# A helical minibinder against a DUF1697 protein

The target was a DUF1697 domain-containing protein from Secundilactobacillus, possibly a single domain of it. The site spanned helices, strands and glycine-containing loops, mixing aromatic and charged side chains.

Target sequence: MKIMLLRGVNVGGKRRLKMADVRQLFTESGHPEAETIGATGVIIYDDPQEKIEMTLPEDIETLVVDEQVIRQALQALPEWWRQDDGWRHNAIFLLNDVKAEAVMSHVGDLNDEYEAVFLTQNIIFWSSSFADRKGYFKSEYSKLMKNPYYKQMTIRNGNTLEKIIAKIDKMKATK

Starting binder, 63 residues in three helices: MYSFEEVAYLAAKLYRRLRRRGDRRGMRAFDRRWRKADRIERYSDEGSESLDDIFMAVARMLR

The two are predicted to dock like this:
């Protein structure tokens, strides 16, 4: 299955899309099976050709990820990704073929007391301490908004990634 | 329109101002709201949408 990620949808009340309207667009494009997760534009659908014909509002950028990319990344992640240690676990998806190494070339030395990074080619897994503001303020993660590729990033947390895989498994079991 | 990263960036600037002014009451209030925002965002499916109310509360603290 494929996962479409919408960048910047329903953040702060701007670019408001109802997920029912998004599912209707998928139905009209030949994907009545499409399921959404949450309200930030995570859509799961079955498309073996990797192409979908639909029109979103023109200021909404999208990324399509194959489910195996997420499954393989979750399997390869270090143990610190799954620890409940007061850290926040984020997956940064990169649009327009931006590579994780290009993003990281603008990142200074990580503070290993407060953050850890795992890279795939197109996804940056970055966990950082948020339980106390000191960990966040000392991390390179806190500078992410200044990265020259920030507008090419769409971020989801680890709970969302697990829900994506669980939803796909449920959808396959029902078919 | 604010992602968690945008809110956190602005919040960091606000905290540094509180520290420069020696505003200990403001710093404690900031820390309480930061911990609340972190709990909401960490366990939320929806990422950063819940942070607008917290951002506005932090902004009011600095008026």
């Amino acid at each position: 299955m494929k996962i479409m990620l919408l960048r910047g949808v329903n953040v702060g009340g701007k670019r408001r899309l109802k997920m029912a309207d998004v599912r209707q667009l998928f139905t009209e494009s030949g994907h009545p099976e499409a399921e959404t997760i949450g309200a930030t534009g995570v859509i799961i659908y079955d498309d073996p050709q990797e192409k979908i014909e639909m029109t979103l509002p023109e200021d909404i950028e999208t990324l399509v990820v194959d489910e195996q990319v997420i499954r393989q990344a979750l399997q390869a992640l270090p143990e610190w990704w799954r620890q409940d240690d007061g850290w926040r676990h984020n997956a940064i998806f990169l649009l327009n073929d931006v590579k994780a190494e290009a993003v990281m070339s603008h990142v200074g030395d990580l503070n290993d007391e407060y953050e850890a990074v795992f890279l795939t080619q197109n996804i940056i897994f970055w966990s950082s301490s948020f339980a106390d503001r000191k960990g966040y303020f000392k991390s390179e993660y806190s500078k992410l908004m200044k990265n020259p590729y920030y507008k090419q990033m769409t971020i989801r947390n680890g709970n969302t990634l697990e829900k994506i895989i669980a939803k796909i498994d449920k959808m396959k079991a029902t078919k | 329109m604010y992602s968690f990263e945008e809110v956190a960036y602005l919040a960091a600037k606000l905290y540094r101002r509180l520290r420069r002014r020696g505003d200990r009451r403001g710093m404690r209030a900031f820390d309480r709201r930061w911990r609340k925002a972190d709990r909401i965002e960490r366990y939320s499916d929806e990422g950063s949408e819940s942070l607008d109310d917290i951002f506005m509360a932090v902004a009011r603290m600095l008026r």

All structures were predicted, and effects on binding were inferred from those models rather than measured. Each variant was built on and compared with the best design so far, the incumbent. Edited residues belong to the binder, and their contact partners to the target.

## The binder's helices

The starting design had no reliably modelled binding mode, so its residues had no assignable contacts. The first variant, F4L+Y9Q+E49S, replaced two aromatics in helix 1 and an acid in helix 3. Predicted affinity decreased, and no credible complex emerged to explain why.

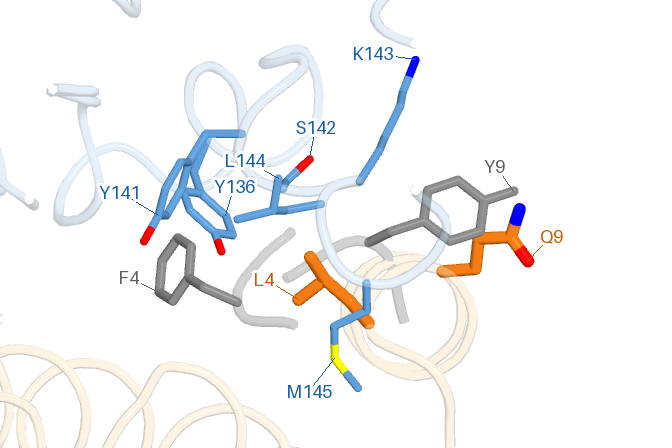
Y9Q and F4L near target Tyr136, Tyr141 and Met145, with old side chains gray, new ones orange and target residues blue. These views use one predicted model apiece and draw its polar contacts as dashes; some don't hold up in repeat predictions, and the text doesn't count them.

F30R+D38E put a charge in place of a ring and lengthened an acid, both in helix 2. It scored below the start, with its placement still uncertain.

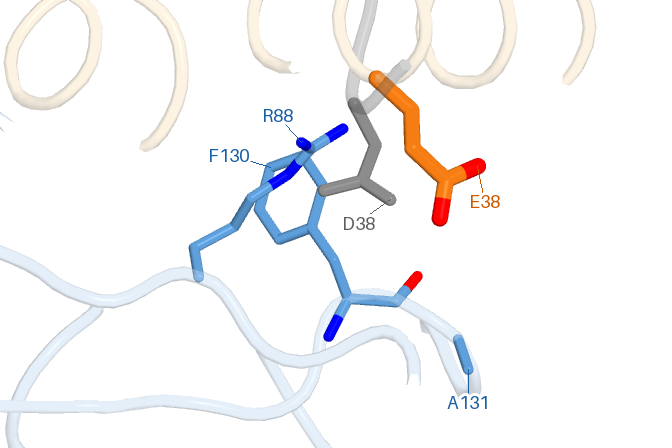
D38E near target Arg88, Phe130 and Ala131.

R19E+D38A+S44T reversed a charge in helix 1, removed the acid at 38 and altered the loop after helix 2. This variant was predicted to bind more tightly and became the incumbent. Ala38 lay against Phe130, the Thr44 backbone hydrogen-bonded to Arg88, and Glu19 made no lasting contact. A methyl probably suited the aromatic surface better than a carboxylate, though no edit was isolated.

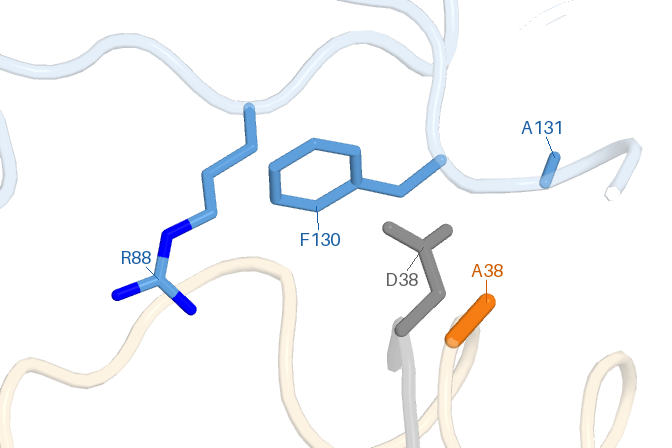
D38A beside target Phe130, Arg88 and Ala131.

## The end of helix 2 and its loop

R42I+D45W+E46M replaced three charged residues. Arg42 had formed a salt bridge with Asp84 and touched Gly86, Asp45 had hydrogen-bonded to Thr160 and the Asn157 backbone, and Glu46 to the Ala39 backbone. Predicted affinity fell and the complex became ill-defined, plausibly because hydrophobic side chains could not supply those polar bonds.

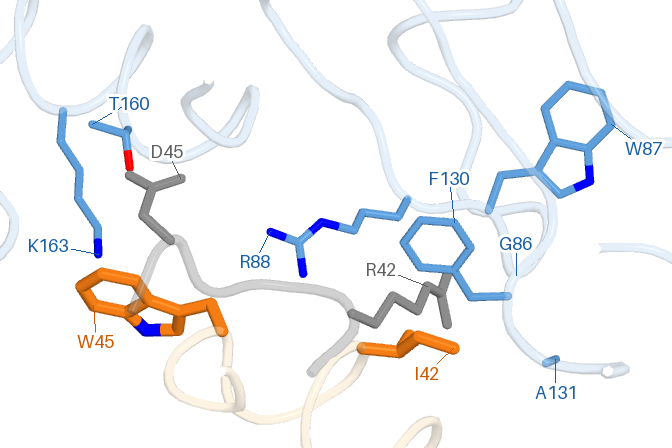
D45W and R42I near target Gly86, Arg88 and Thr160.

D31L+E41G+D45S changed Asp45 again, along with Asp31, which paired with Arg133, and Glu41, whose backbone bonded to Arg88. The combination was expected to reduce affinity and gave no dependable model. Leucine could not keep the salt bridge, serine may have been too short, and glycine may have loosened the helix.

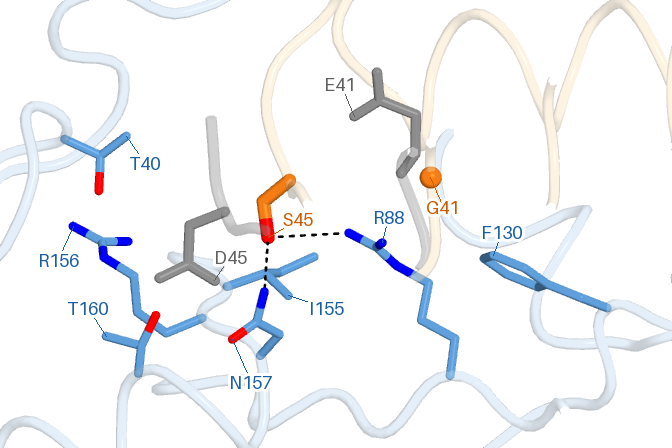
D45S and E41G near target Arg88, Asn157 and Thr160.

## Helix 1 and the aromatic surface

In A8D+A38G+E49K, the alanines had rested on Tyr136 and Phe130 respectively, while Glu49 only grazed Gly13. The variant scored below the incumbent, without a settled docking. Burying an aspartate against a tyrosine ring was one likely cost.

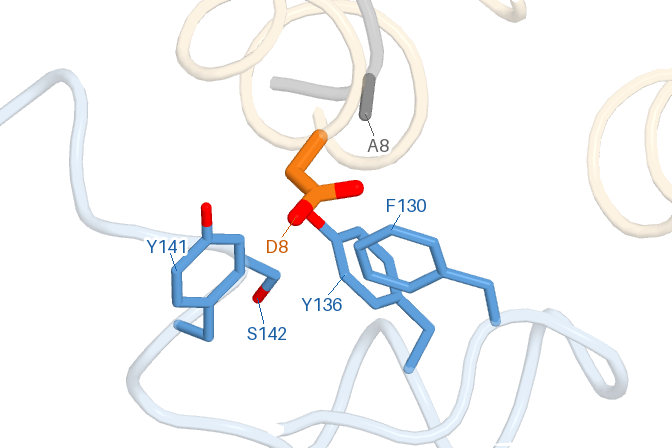
A8D near target Tyr136, Phe130 and Tyr141.

F4L+Y15R removed Phe4 from Arg88 and Phe130, and Tyr15 from Phe137 and its hydrogen-bond partner Arg133. Predicted affinity decreased sharply. No trustworthy complex remained, but lost ring packing and repulsion from the target's Arg133 could both have contributed.

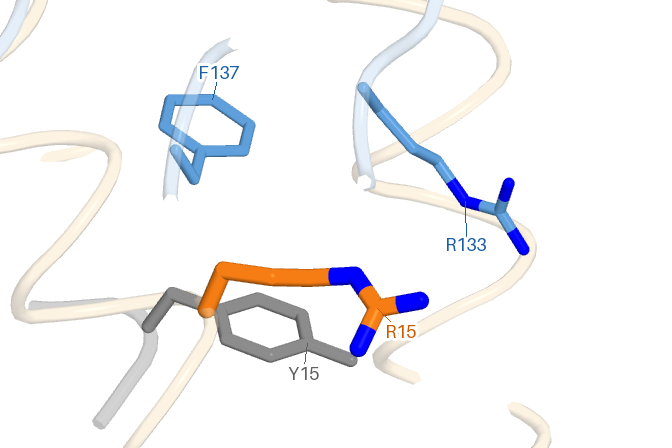
Y15R beside target Arg133 and Phe137.

E5Q+A8D+E41F revisited Ala8 on Tyr136 and Glu41 by Arg88, and neutralized Glu5, which hydrogen-bonded to Tyr141 and touched Ile155. Binding was predicted to be weaker, with the orientation unresolved. Asp8 was again suspect, though it never appeared alone.

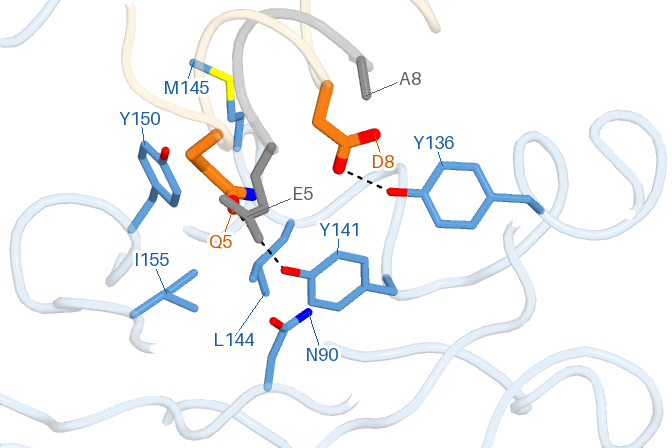
E5Q and A8D near target Tyr136, Tyr141 and Ile155.

Y9A+Y15D took away Tyr9, which lay on Met145 and Lys146, and offered Arg133 an acid in place of Tyr15. It scored below the incumbent and could not be placed reliably. Neither charge at 15 had helped, hinting that the ring mattered.

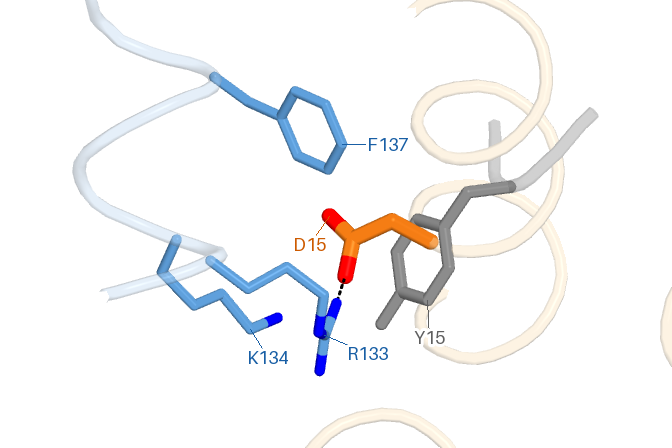
Y15D near target Arg133, Lys134 and Phe137.

F4Y+E5R+E49M added a hydroxyl to the ring by Phe130, reversed the charge facing Tyr141 and changed the glutamate skimming Gly13. A large loss of affinity was predicted, and the binding mode dissolved. Arginine probably could not replace Glu5 as an acceptor for the tyrosine hydroxyl.

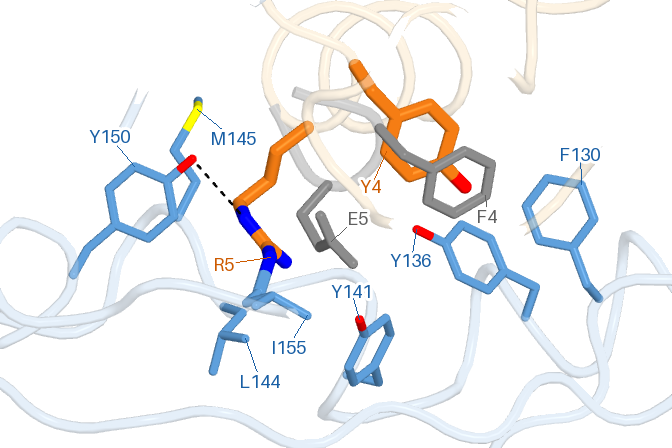
E5R and F4Y near target Phe130, Tyr136 and Tyr141.

## Facing the target's glycine loops

M1F+E46D altered Met1, which touched Lys14, and shortened Glu46, which contacted Ala39 and Thr40. Predicted affinity was essentially unchanged, and the incumbent stayed. Phe1 met Gly12 through packing and a main-chain hydrogen bond, while Asp46 touched only Thr40, so gains and losses may have cancelled.

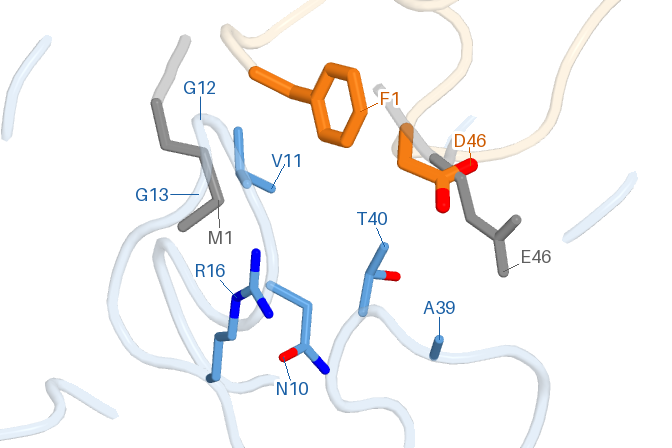
M1F and E46D near target Gly12, Ala39 and Thr40.

A38G+E46D+G47R shortened Glu46 again, trimmed Ala38 on Phe130 and enlarged Gly47, which brushed Asn10 and Gly12. It scored level with the incumbent and was not kept. Gly38 grazed Phe130 and Ala131, Asp46 bonded to the Ala39 backbone, and Arg47 found no steady partner. Glycine's apparent tolerance at 38 pointed to A8D or E49K in the earlier loss.

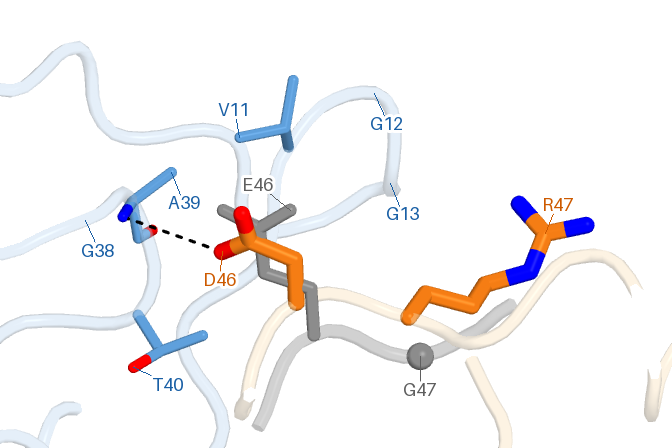
E46D and G47R near target Gly12, Ala39 and Thr40.

## Across the helical face and its edges

Y9E+F30Y+E46K changed Tyr9 on Met145 and Lys146, Phe30 on Arg133 and Phe137, and Glu46 at Ala39. The variant was predicted to bind much more weakly, with no clear docking. A charge against methionine, a buried hydroxyl or the lost backbone bond could each have been responsible.

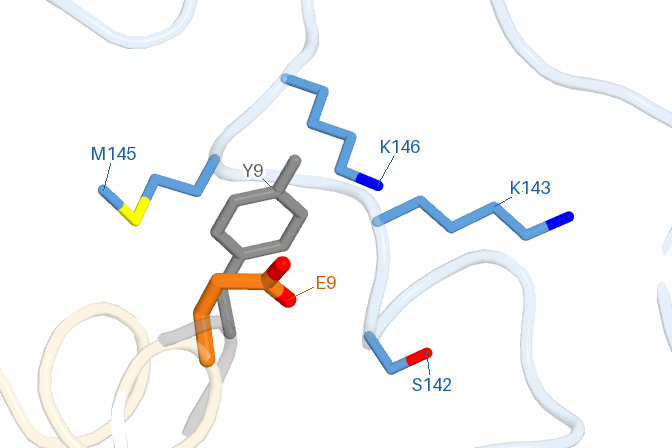
Y9E near target Met145, Lys143 and Lys146.

M1H+E5M replaced Met1 by Lys14 and Glu5 by Tyr141. Predicted affinity decreased and the placement became doubtful. Every replacement of Glu5 had accompanied a loss, suggesting a need for its carboxylate.

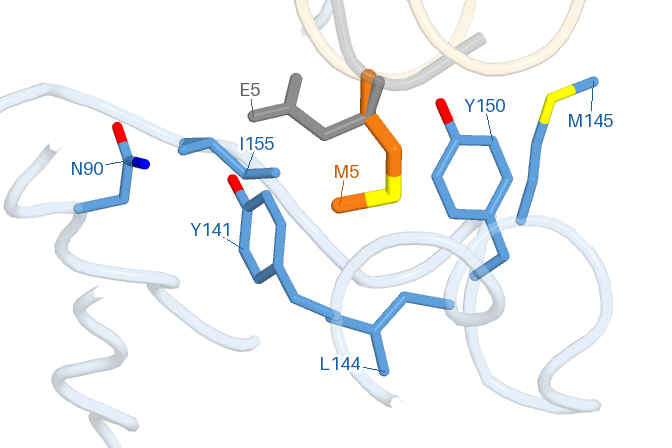
E5M near target Tyr141, Met145 and Ile155.

A8Q+Y43F enlarged Ala8 against Tyr136 and removed the hydroxyl of Tyr43, which lightly touched Asp84, Asn157 and Asn159. This pair was expected to reduce affinity and yielded no convincing complex. Like aspartate, glutamine may have been too large or polar for position 8.

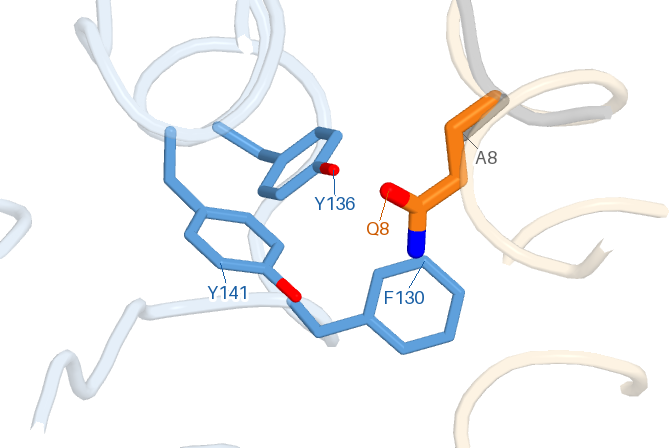
A8Q near target Tyr136, Phe130 and Tyr141.

E5R+R42M+D45Q changed the partners of Tyr141, Asp84 and Thr160 together. It scored far below the incumbent, leaving no interpretable interface. Both variants with Arg5 had fallen steeply, although losing the other charges may have added to this drop.

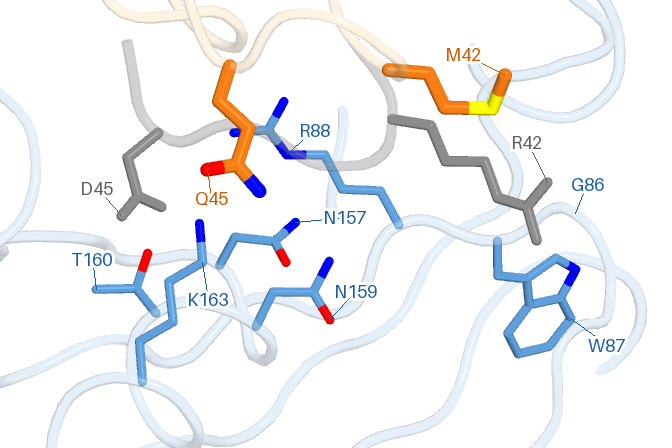
D45Q and R42M near target Arg88, Asn157 and Thr160.

## Around the target's Phe137, Thr40 and Met145

A12M+E46Y enlarged Ala12, which touched Phe137, and Glu46, which met Ala39 and Thr40. Predicted affinity increased, and both edits were carried forward. Met12 reached Ser142 as well as Phe137. Tyr46 lay against Val11 and Thr40 and bonded to the latter's backbone, while binder Asp45 gained a hydrogen bond to Thr40. Added nonpolar contact at either position could explain the gain.

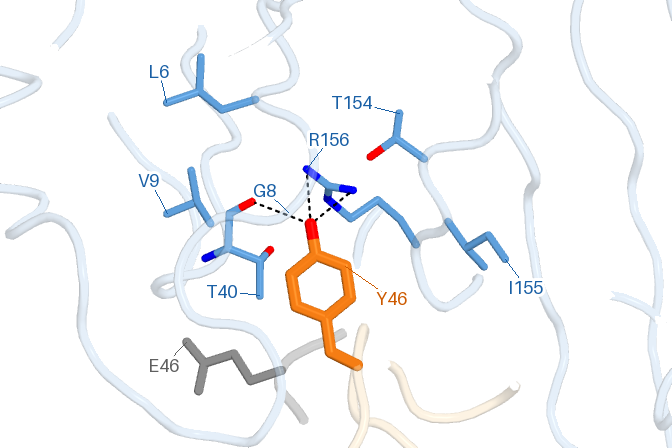
E46Y near target Gly8, Thr40 and Arg156.

W34F+Y43K+I54L came next. Trp34 had bonded to the Phe130 backbone and packed against that residue, Arg133, Tyr136 and Phe137; Tyr43 touched Asn159, and Ile54 had no steady contact. The variant was expected to enhance affinity and took over as incumbent. Phe34 gave up Phe130 for Asp132, the Lys43 backbone bonded to Asn159, and Leu54 stayed off the target.

Elsewhere on the binder, Phe4 exchanged Arg88 for Tyr136, Met12 exchanged Ser142 for Arg133, Glu41 reached Phe130 and Met1 left Lys14. The smaller ring may have let the helices reseat, but its contribution was not separable.

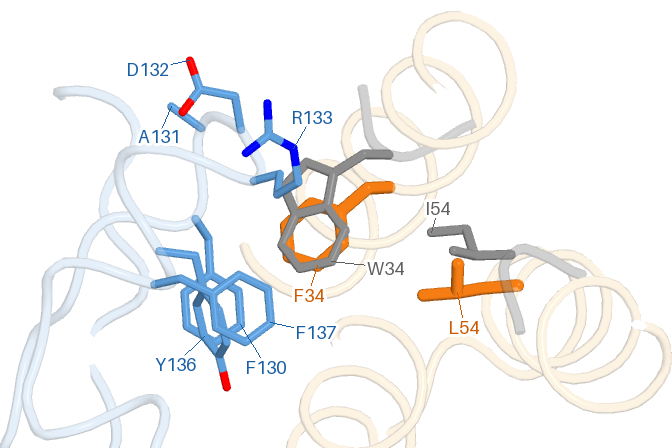
W34F and I54L, shown with target Phe130, Arg133, Tyr136 and Phe137.

Y9A+Y46E trimmed Tyr9, on Met145 and Lys146, and restored glutamate in place of Tyr46, by then touching only Thr40. It was predicted to bind more tightly and was kept. Ala9 retained Met145, and Glu46 contacted Gly38 and regained its bond to the Ala39 backbone. Binder Asp52 gained a bond to the Gly13 backbone, while Thr44 lost Arg88. In hindsight, Y15D looked the likelier liability in Y9A+Y15D, and A12M the likelier benefit in A12M+E46Y, though the backgrounds differed.

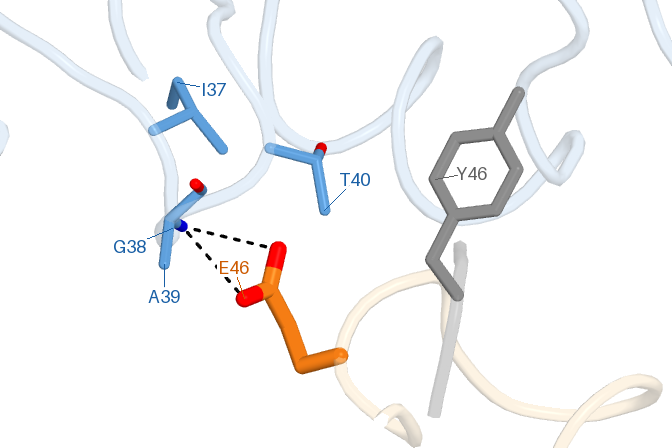
Y46E near target Gly38, Ala39 and Thr40.

## The complete interface

That last variant was the best overall, scoring far above the start with a confidently predicted interface. It carried Y9A+A12M+R19E+W34F+D38A+Y43K+S44T+I54L.

Final binder: MYSFEEVAALAMKLYRRLERRGDRRGMRAFDRRFRKAARIERKTDEGSESLDDLFMAVARMLR

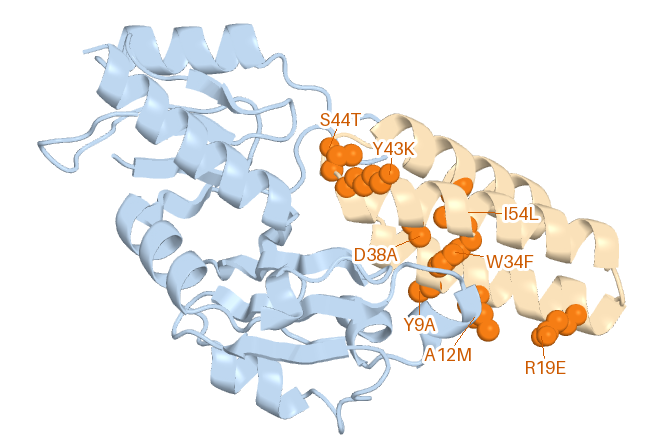
The final complex, with the target pale blue, the binder pale orange and side chains that differ from the start as orange spheres.

The predictions favored a largely nonpolar binder face over the target's Phe130, Tyr136 and Phe137 and alongside Arg133. It comprised rings at binder positions 4, 15, 30 and 34, methionine at 12, and small residues at 8 and 38. Alanine at 9 sufficed against the target's Met145.

Around that face, the models favored polar anchors: binder Glu5 to Tyr141, Asp31 to Arg133, Glu41 and Asp45 to Arg88, and Asp45 also to Asn157 and Thr160. Binder Arg42 lay along Gly86 to Arg88 and bonded to the Phe130 backbone. Position 46 was more forgiving, accepting glutamate, aspartate or tyrosine, each able to bond to the target's main chain.

The predictions argued against replacing binder Glu5, especially with arginine, putting larger polar residues at 8 or a charge at 15, and removing the charges at 42 and 45. Because edits always came in groups, each of these preferences remained an inference.